Engineer: The target is the molybdopterin synthase sulfur carrier subunit from Cerasicoccus: MKSVTMLYFAQLSAQAGCAEERWETDVSSLQELFAELKQQHTWTLSLNKVRFARNDAFCAADESFDDGDVLAIMPPMSGG

The starting antibody Fv, with its heavy chain (HC) and light chain (LC) each numbered sequentially, is: VH: QVQLLESGAVLARPGTSVKISCKASGFLKKHFYIHWVKQRPGQGLEWIGGNDSRTNKIMYDPKFQGRVTITADTSTSTVFMELSSLRSEDTAVYYCARVILGIFMYWGQGTLVTVSS VL: DIQMTQSPSSLSASVGDRVTITCKASQDIRNALSWYQQKPEKAPKSLIYYADILEDGVPSRFSGSGSGTDYTLTISSLQPEDFATYYCLQSITFPPTFGGGTKVEIK

Structure prediction before any mutation:
């Protein structure tokens, strides 16, 4: 069981009803975590449309995370 | 609801110091990055200092060289900025802001510091 | 450090006008650009991040665009509550740097 701090942006924050929350989970990867959060918050964005950050650094969806991490999920960014 | 509450306005004499507080509430406290921004009357926003998340070191704009110190008390979710050797050009509003992925997401209400002889 | 050149420094416009504000970075910032609105005697407020993502609650008349070094904030139909000063900020490299601001005034 891990306890993480979740940060949400833009439509993800609006749909979750909060910009920040504590989340407890047993899953090991960010993509599995996204599936839990999407179900709970009824998010409409699919996995391939969001970006993840772990402890203030962007990261890949297949990465693992640790107890106590701060995890951010952002909607798609334009090319640049 | 996320809030940053700054300490009250200060009237100070040249050559003295001021210490401004910024208390965070309504959010969970890991990786708590506060930056400070100065705004002189009628002027733009000027970055003063904050945590560099790549190195986890507090960095300062060279213009404030040696006069600014940023410290934190994580037990109270409070960050402080101390500005020493005050000058008339230090008269400004000082904002704290919570920075997330380079975005200044949440701002304090600002602290007016007036330096007069 | 990356220099941000914001233009114009001020403009006068009427309610209903389309307003365009630009920021130019001294080097490629790869869309790590955010826009802030500041009303008199108030703290700045986040509007747009990463060039074109609107903050929750920001009206759809606001939009951001651009890439590389050239970025634009557009207000499609100016409203009375939009008279304010607007700032861009780059966050691709430390330290973060603000543009000089654009004051939008009633004509």
């Amino acid at each position: 069981m891990k306890s993480v701090t979740m940060l949400y942006f833009a439509q993800l924050s609006a749909q979750a009803g909060c910009a920040e929350e504590r989340w407890e989970t047993d899953v090991s990867s960010l993509q599995e975590l996204f599936a839990e959060l999407k179900q709970q918050h009824t998010w409409t964005l699919s996995l391939n449309k969001v970006r993840f950050a772990r402890n203030d650094a962007f990261c890949a969806a297949d990465e693992s995370f640790d107890d106590g991490d701060v995890l951010a999920i952002m909607p798609p960014m334009s090319g640049g | 609801q996320v809030q940053l509450l700054e300490s009250g306005a200060v009237l100070a004499r040249p050559g003295t110091s001021v210490k401004i507080s910024c208390k965070a509430s309504g959010f969970l406290k890991k990786h708590f990055y506060i930056h400070w921004v100065k705004q002189r009357p009628g002027q733009g926003l000027e970055w003063i200092g904050g945590n560099d998340s790549r190195t986890n070191k507090i960095m300062y704009d060279p213009k404030f060289q040696g006069r600014v110190t940023i410290t934190a008390d994580t037990s109270t979710s409070t960050v402080f900025m101390e500005l020493s050797s005050l000058r008339s050009e230090d008269t400004a509003v000082y904002y704290c802001a919570r920075v997330i992925l380079g975005i200044f997401m949440y701002w304090g209400q600002g602290t007016l510091v007036t330096v007069s002889s | 450090d990356i220099q941000m050149t914001q233009s114009p420094s001020s403009l006068s416009a009427s309610v209903g006008d389309r307003v365009t504000i630009t920021c130019k970075a001294s080097q490629d910032i790869r869309n790590a650009l955010s826009w802030y609105q500041q009303k008199p005697e108030k703290a700045p407020k986040s509007l747009i991040y990463y060039a074109d993502i609107l903050e929750d609650g920001v009206p759809s008349r606001f939009s951001g665009s651009g890439s590389g070094t050239d970025y634009t904030l557009t207000i499609s139909s100016l409203q009375p509550e939009d008279f304010a000063t607007y700032y861009c900020l780059q966050s691709i490299t430390f330290p973060p740097t603000f543009g000089g601001g654009t004051k939008v005034e009633i004509k």

Analyst: All structures and binding effects here are predicted by computation, not measured in a laboratory.

Engineer: Do LC p.Ile53Trp, p.Leu54Phe and p.Asp56Lys together impair binding?

Analyst: Yes, predicted binding is severely impaired. In the baseline's CDR-L2, Ile53 rests against target Met77, Leu54 grazes target Ala10, and Asp56 meets target Ala10 and Ala14. The mutant has no reliable pose, so added bulk and reversed charge both remain suspects.

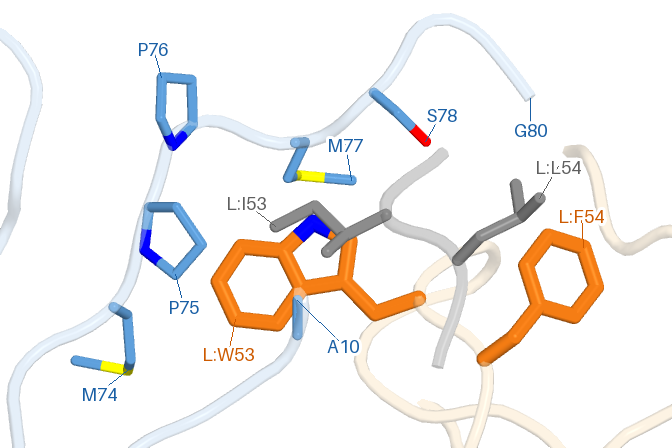
LC p.Ile53Trp and p.Leu54Phe near target Ala10 and Met77, with old side chains gray, new ones orange and target residues blue. The close-ups each come from a single predicted structure, whose polar contacts are dashed; some don't hold up in repeat predictions, and the text doesn't count them.

Engineer: What happens to affinity with HC p.Arg98Lys plus LC p.Ile53Val and p.Leu54Asn?

Analyst: Predicted affinity falls sharply, again without a dependable pose. Arg98, in CDR-H3, normally forms a salt bridge with target Glu20. Lysine has less reach, valine offers target Met77 less surface, and asparagine makes position 54 polar; their effects cannot be separated.

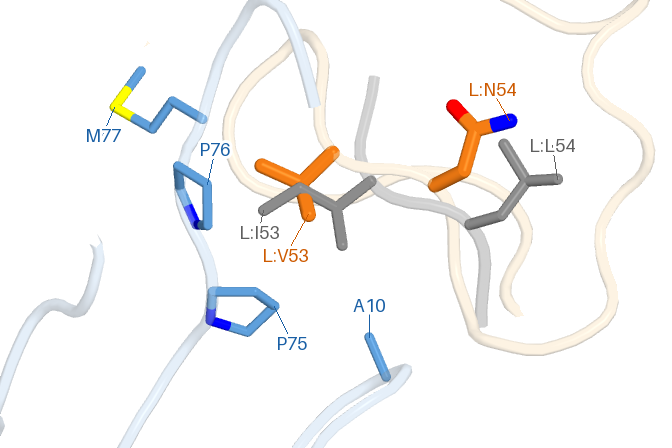
LC p.Ile53Val and p.Leu54Asn near target Ala10, Pro75, Pro76 and Met77.

Engineer: Would a mutant with HC p.Arg54Gln and LC p.Thr93Ser outcompete the baseline?

Analyst: Yes, it is predicted to, and it becomes the baseline. Arg54, in CDR-H2, has no lasting target contact, whereas glutamine hydrogen-bonds to the backbone of target Asp56. LC Ile53 also gains target Pro75 and Pro76. Position 93 makes no steady contact either way, so glutamine is the likelier contributor, though neither edit is tested alone.

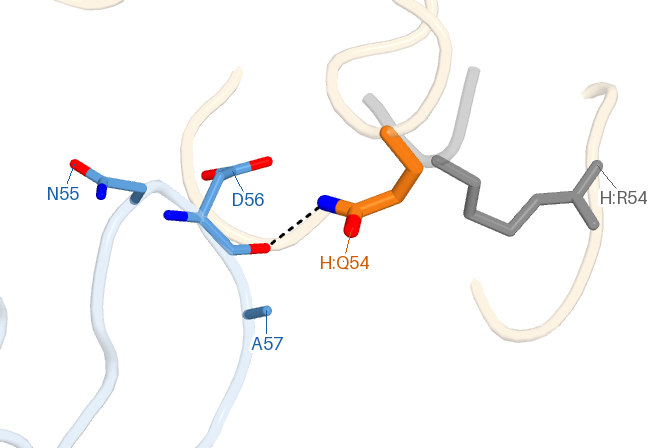
HC p.Arg54Gln beside target Asn55, Asp56 and Ala57.

Engineer: Does LC p.Ile53Ser impair binding?

Analyst: Yes, heavily in the prediction, and no trustworthy pose remains. Isoleucine lies along target Met74, Pro75, Pro76 and Met77. A small, polar serine probably cannot cover that greasy stretch.

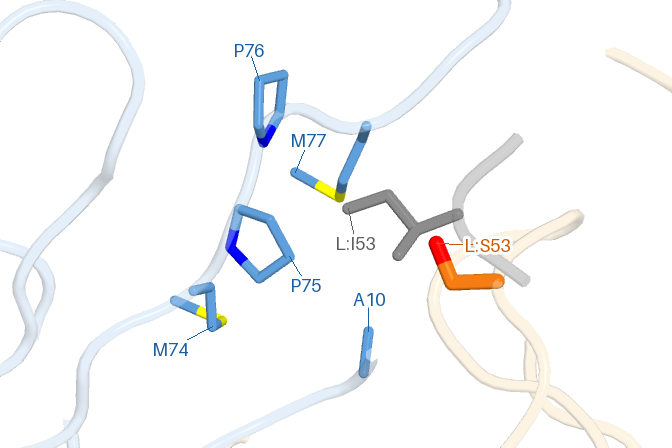
LC p.Ile53Ser beside target Met74 through Met77.

Engineer: How does affinity respond to HC p.Arg98Phe?

Analyst: Computed affinity drops steeply, and the pose becomes uncertain. Phenylalanine cannot form the salt bridge, presumably leaving target Glu20 without its charged partner.

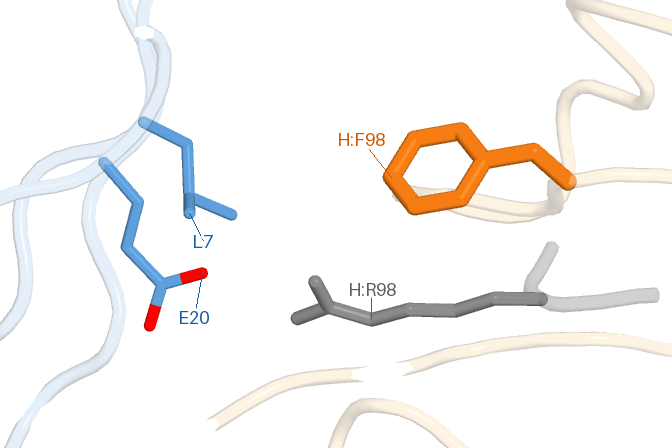
HC p.Arg98Phe near target Leu7 and Glu20.

Engineer: Would LC p.Asn31Ile beat the baseline?

Analyst: Yes, by a wide predicted margin, so it is carried forward. Asparagine at this CDR-L1 position makes no steady contact, but isoleucine settles against target Met77, plausibly burying more of that nonpolar side chain. Elsewhere, HC Leu28 gains contact with target Glu20 and HC His31 leaves target Asn55.

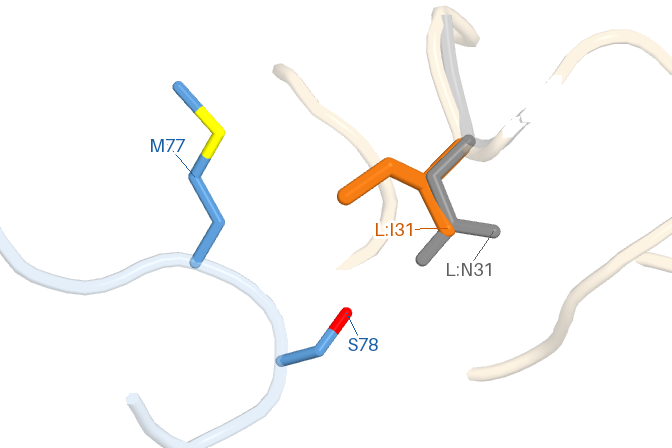
LC p.Asn31Ile beside target Met77 and Ser78.

Engineer: Does HC p.Leu101Ile weaken binding?

Analyst: Yes, modelled binding is much weaker. Both versions of this CDR-H3 residue touch target Phe9, Ala53, Asp56, Phe58 and Met74, with a backbone hydrogen bond to that aspartate. HC Gln54 loses its hydrogen bond, while HC His31 regains target Asn55. Those shifts hardly explain so large a loss; isoleucine's branching near the backbone may fit poorly.

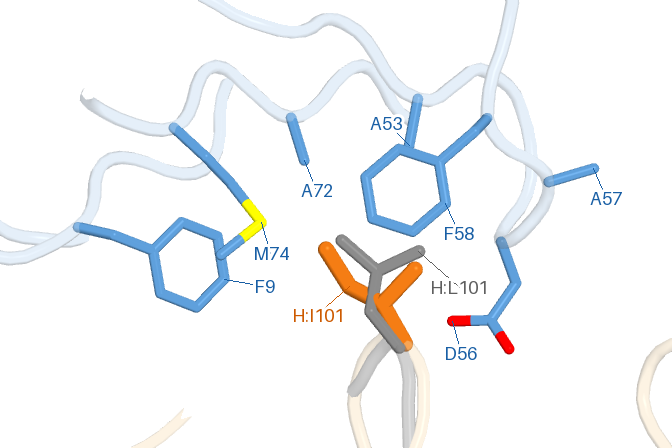
HC p.Leu101Ile among target Phe9, Ala53, Asp56, Phe58 and Met74.

Engineer: What becomes of affinity with HC p.Phe27Asn and p.Arg98Lys plus LC p.Asp52Thr?

Analyst: Predicted affinity falls. Position 27 loses its faint contact with target Glu20, Lys98 only brushes that glutamate, and HC Leu28 lets go of target Glu20 and Glu21. In CDR-L2, Thr52 bonds to the backbone of target Met77 instead of Ser78 and Gly79. The loosened hold around Glu20 is a plausible cause, but no edit is isolated.

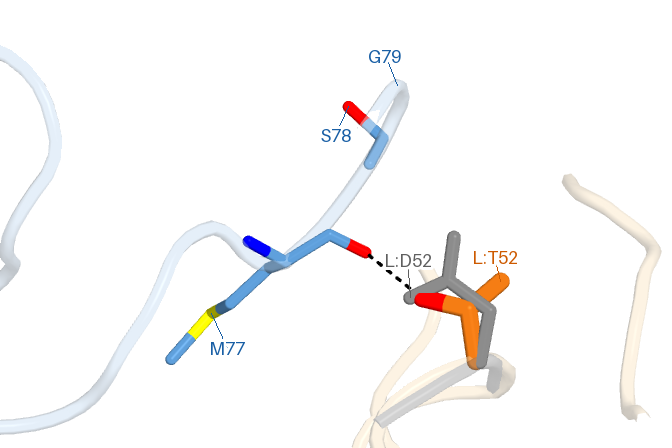
LC p.Asp52Thr beside target Met77, Ser78 and Gly79.

Engineer: Would HC p.Leu101Phe with LC p.Ile31Thr outcompete the baseline?

Analyst: No, it is expected to lose badly, and it has no credible pose. Phenylalanine may crowd leucine's site between target Phe9 and Phe58, while threonine offers target Met77 less nonpolar surface. Either could be responsible.

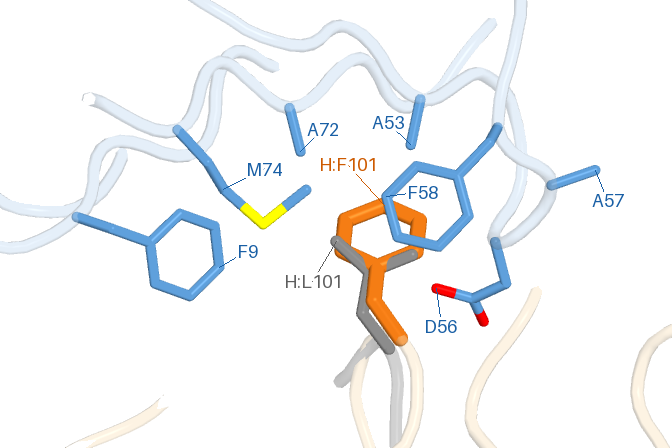
HC p.Leu101Phe among target Phe9, Ala53, Phe58 and Met74.

Engineer: Does HC p.Lys29Ala impair binding?

Analyst: No, it improves predicted binding and joins the baseline. Lysine at this CDR-H1 position has no steady partner, whereas alanine touches target Val70, although HC Leu28 loses target Arg22. A shorter side chain may let the loop sit more comfortably.

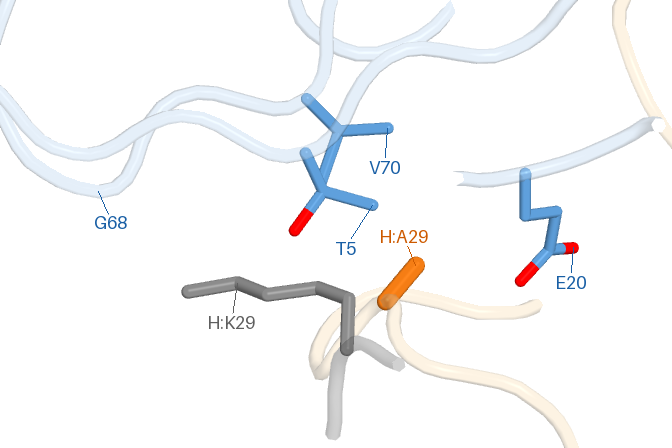
HC p.Lys29Ala near target Thr5, Glu20 and Val70.

Engineer: What happens to affinity with HC p.Ile103Arg and LC p.Tyr49Ala?

Analyst: It falls a long way in the prediction. Tyr49, a framework residue, covers target Phe9 and Met74 and hydrogen-bonds to the backbone of target Ala10; alanine does none of this. In CDR-H3, Ile103 skims the same Phe9 and Met74, while arginine leans on Phe9 but brings charge to a nonpolar patch. Both edits could hurt.

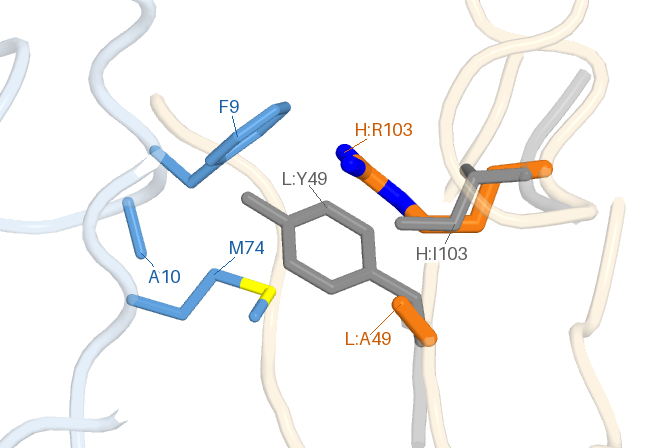
LC p.Tyr49Ala and HC p.Ile103Arg around target Phe9, Ala10 and Met74.

Engineer: Would HC p.Ile103Thr on its own beat the baseline?

Analyst: No, it is predicted to trail far behind. Isoleucine's light contacts disappear, and HC Leu101 loses target Met74. Ile103 may support the surrounding hydrophobic cluster more than its own contacts suggest.

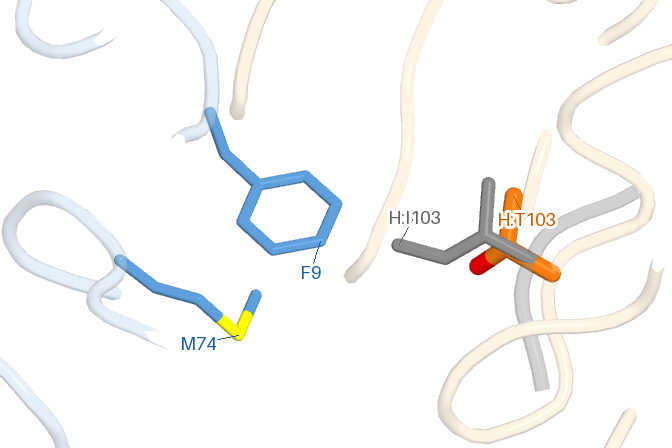
HC p.Ile103Thr near target Phe9 and Met74.

Engineer: Do HC p.Ala29Asp and p.Ser53Ala impair binding?

Analyst: Yes, predicted binding suffers. Asp29 still touches target Val70, but sets a charge against a nonpolar residue. In CDR-H2, Ala53 stays against target Asp56 but lacks serine's hydrogen bond to it. Either change could account for the decline.

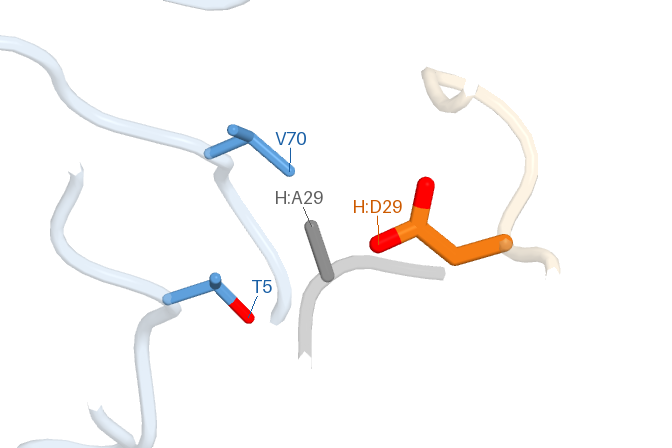
HC p.Ala29Asp near target Thr5 and Val70, with the old binder laid onto the new pose.

Engineer: What does LC p.Tyr50Leu do to affinity?

Analyst: Modelled affinity drops greatly. Tyrosine spans target Phe58, Met74 and Met77, while leucine reaches only the first two. HC Leu101 also loses target Met74, and LC Asp56 loses target Ala14. This CDR-L2 position seems to need the ring's breadth as well as hydrophobicity.

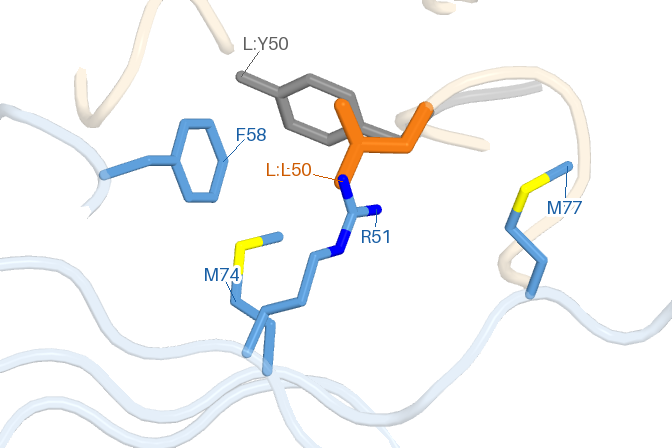
LC p.Tyr50Leu beside target Phe58, Met74 and Met77.

Engineer: Would HC p.Leu28Lys with LC p.Asp52Thr outcompete the baseline?

Analyst: Plausibly not; the predictions look evenly matched, so the baseline stays. Lys28 keeps the backbone hydrogen bond to target Glu20 and adds one to target Arg22, but loses contact with target Glu21. HC Ala29 gains a backbone bond to that same Glu20. Thr52 gives up aspartate's hydrogen bond to target Ser78. Gains and losses may cancel, or both positions may be tolerant.

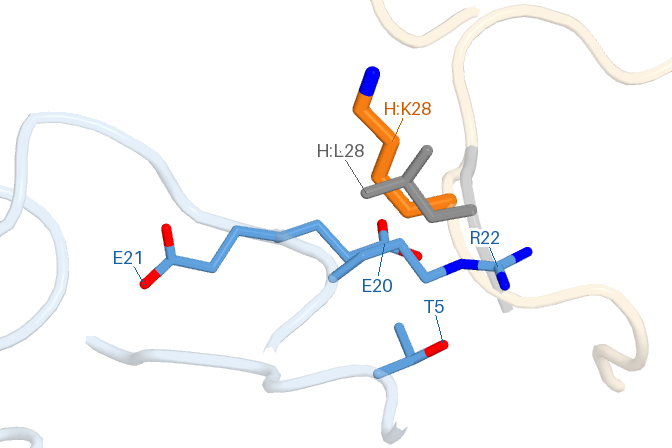
HC p.Leu28Lys beside target Glu20, Glu21 and Arg22.

Engineer: Do HC p.Leu28Val and p.Gly102Lys with LC p.Ala32Val impair binding?

Analyst: No, predicted binding improves, and all three enter the baseline. Val28 keeps leucine's contacts with target Glu20 and Glu21, while the other two positions have no steady contact before or after. HC Ala29 trades target Val70 for a backbone bond to target Glu20, and HC Ile103 sits more firmly against target Phe9. The benefit may be indirect, and no single edit can claim it.

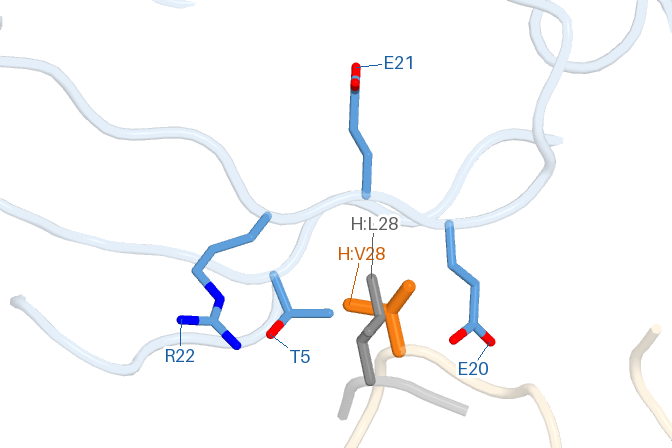
HC p.Leu28Val beside target Thr5, Glu20, Glu21 and Arg22.

Engineer: What happens to affinity with HC p.Ser53Lys?

Analyst: Computed affinity falls. Despite its positive charge, lysine forms no salt bridge with target Asp56, and swaps serine's hydrogen bond there for one to the backbone of target Asn55. HC Gln54 loses its bond too, and LC Ile53 leaves target Met77. A short hydrogen-bond donor appears to fit better.

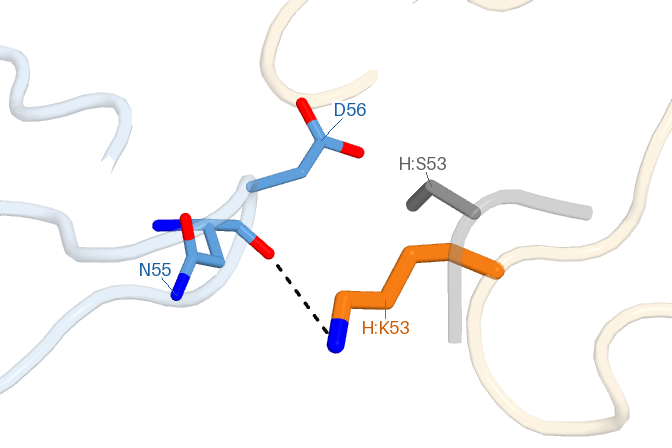
HC p.Ser53Lys beside target Asn55 and Asp56.

Engineer: Would HC p.Val28Ala beat the baseline?

Analyst: Probably not; they are predicted to be about level, and valine stays. Alanine keeps the backbone hydrogen bond to target Glu20 and still touches Glu20 and Glu21, suggesting that the main chain does much of the work here.

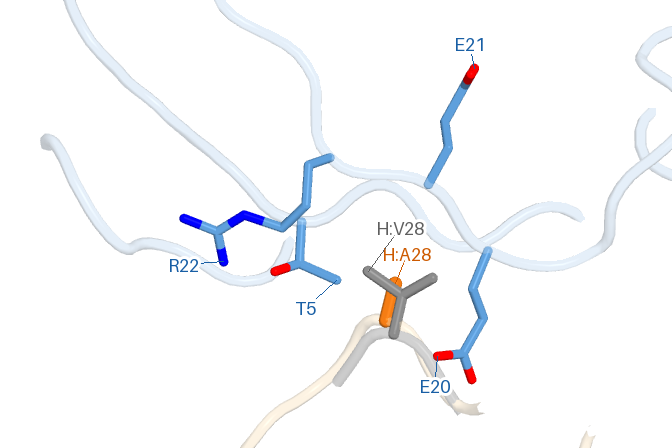
HC p.Val28Ala beside target Glu20, Glu21 and Arg22.

Engineer: Which design is best overall?

Analyst: The one carrying HC p.Leu28Val, p.Lys29Ala, p.Arg54Gln and p.Gly102Lys with LC p.Asn31Ile, p.Ala32Val and p.Thr93Ser. It has a confidently modelled interface and is predicted to bind far better than the start: VH: QVQLLESGAVLARPGTSVKISCKASGFVAKHFYIHWVKQRPGQGLEWIGGNDSQTNKIMYDPKFQGRVTITADTSTSTVFMELSSLRSEDTAVYYCARVILKIFMYWGQGTLVTVSS VL: DIQMTQSPSSLSASVGDRVTITCKASQDIRIVLSWYQQKPEKAPKSLIYYADILEDGVPSRFSGSGSGTDYTLTISSLQPEDFATYYCLQSISFPPTFGGGTKVEIK

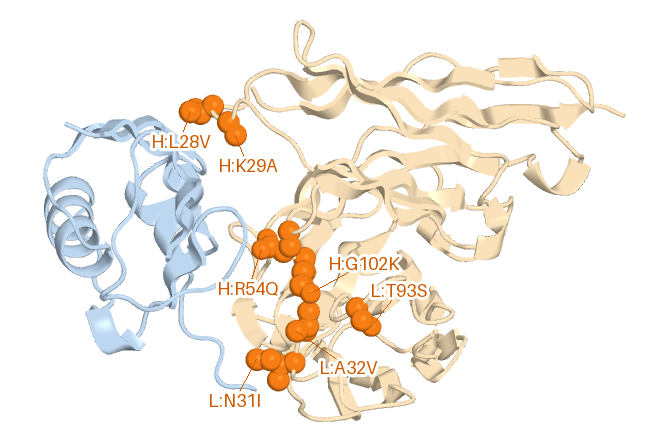
The whole final complex, with the target pale blue, the binder pale orange and side chains that differ from the start as orange spheres.

Engineer: What does this target want from a binder?

Analyst: The predictions favor well-fitted hydrophobic cover over target Phe9, Phe58 and Met74 through Met77. That means leucine at HC 101, isoleucine at HC 103, LC 31 and LC 53, and tyrosine at LC 50. LC Tyr49 covers the same patch, though it is never edited alone.

They also favor polar partners for two target acids. Glu20 takes a salt bridge from HC Arg98 and backbone bonds from HC 28 and 29, where the first tolerates different side chains and the second does better as alanine than lysine. Target Asp56 takes hydrogen bonds from HC Ser53, HC Gln54 and the backbone of HC Leu101.

The predictions argue against making the hydrophobic residues smaller or polar, replacing HC Arg98, or putting a long side chain at HC 53. Even a swap as mild as leucine to isoleucine at HC 101 carries a large predicted cost.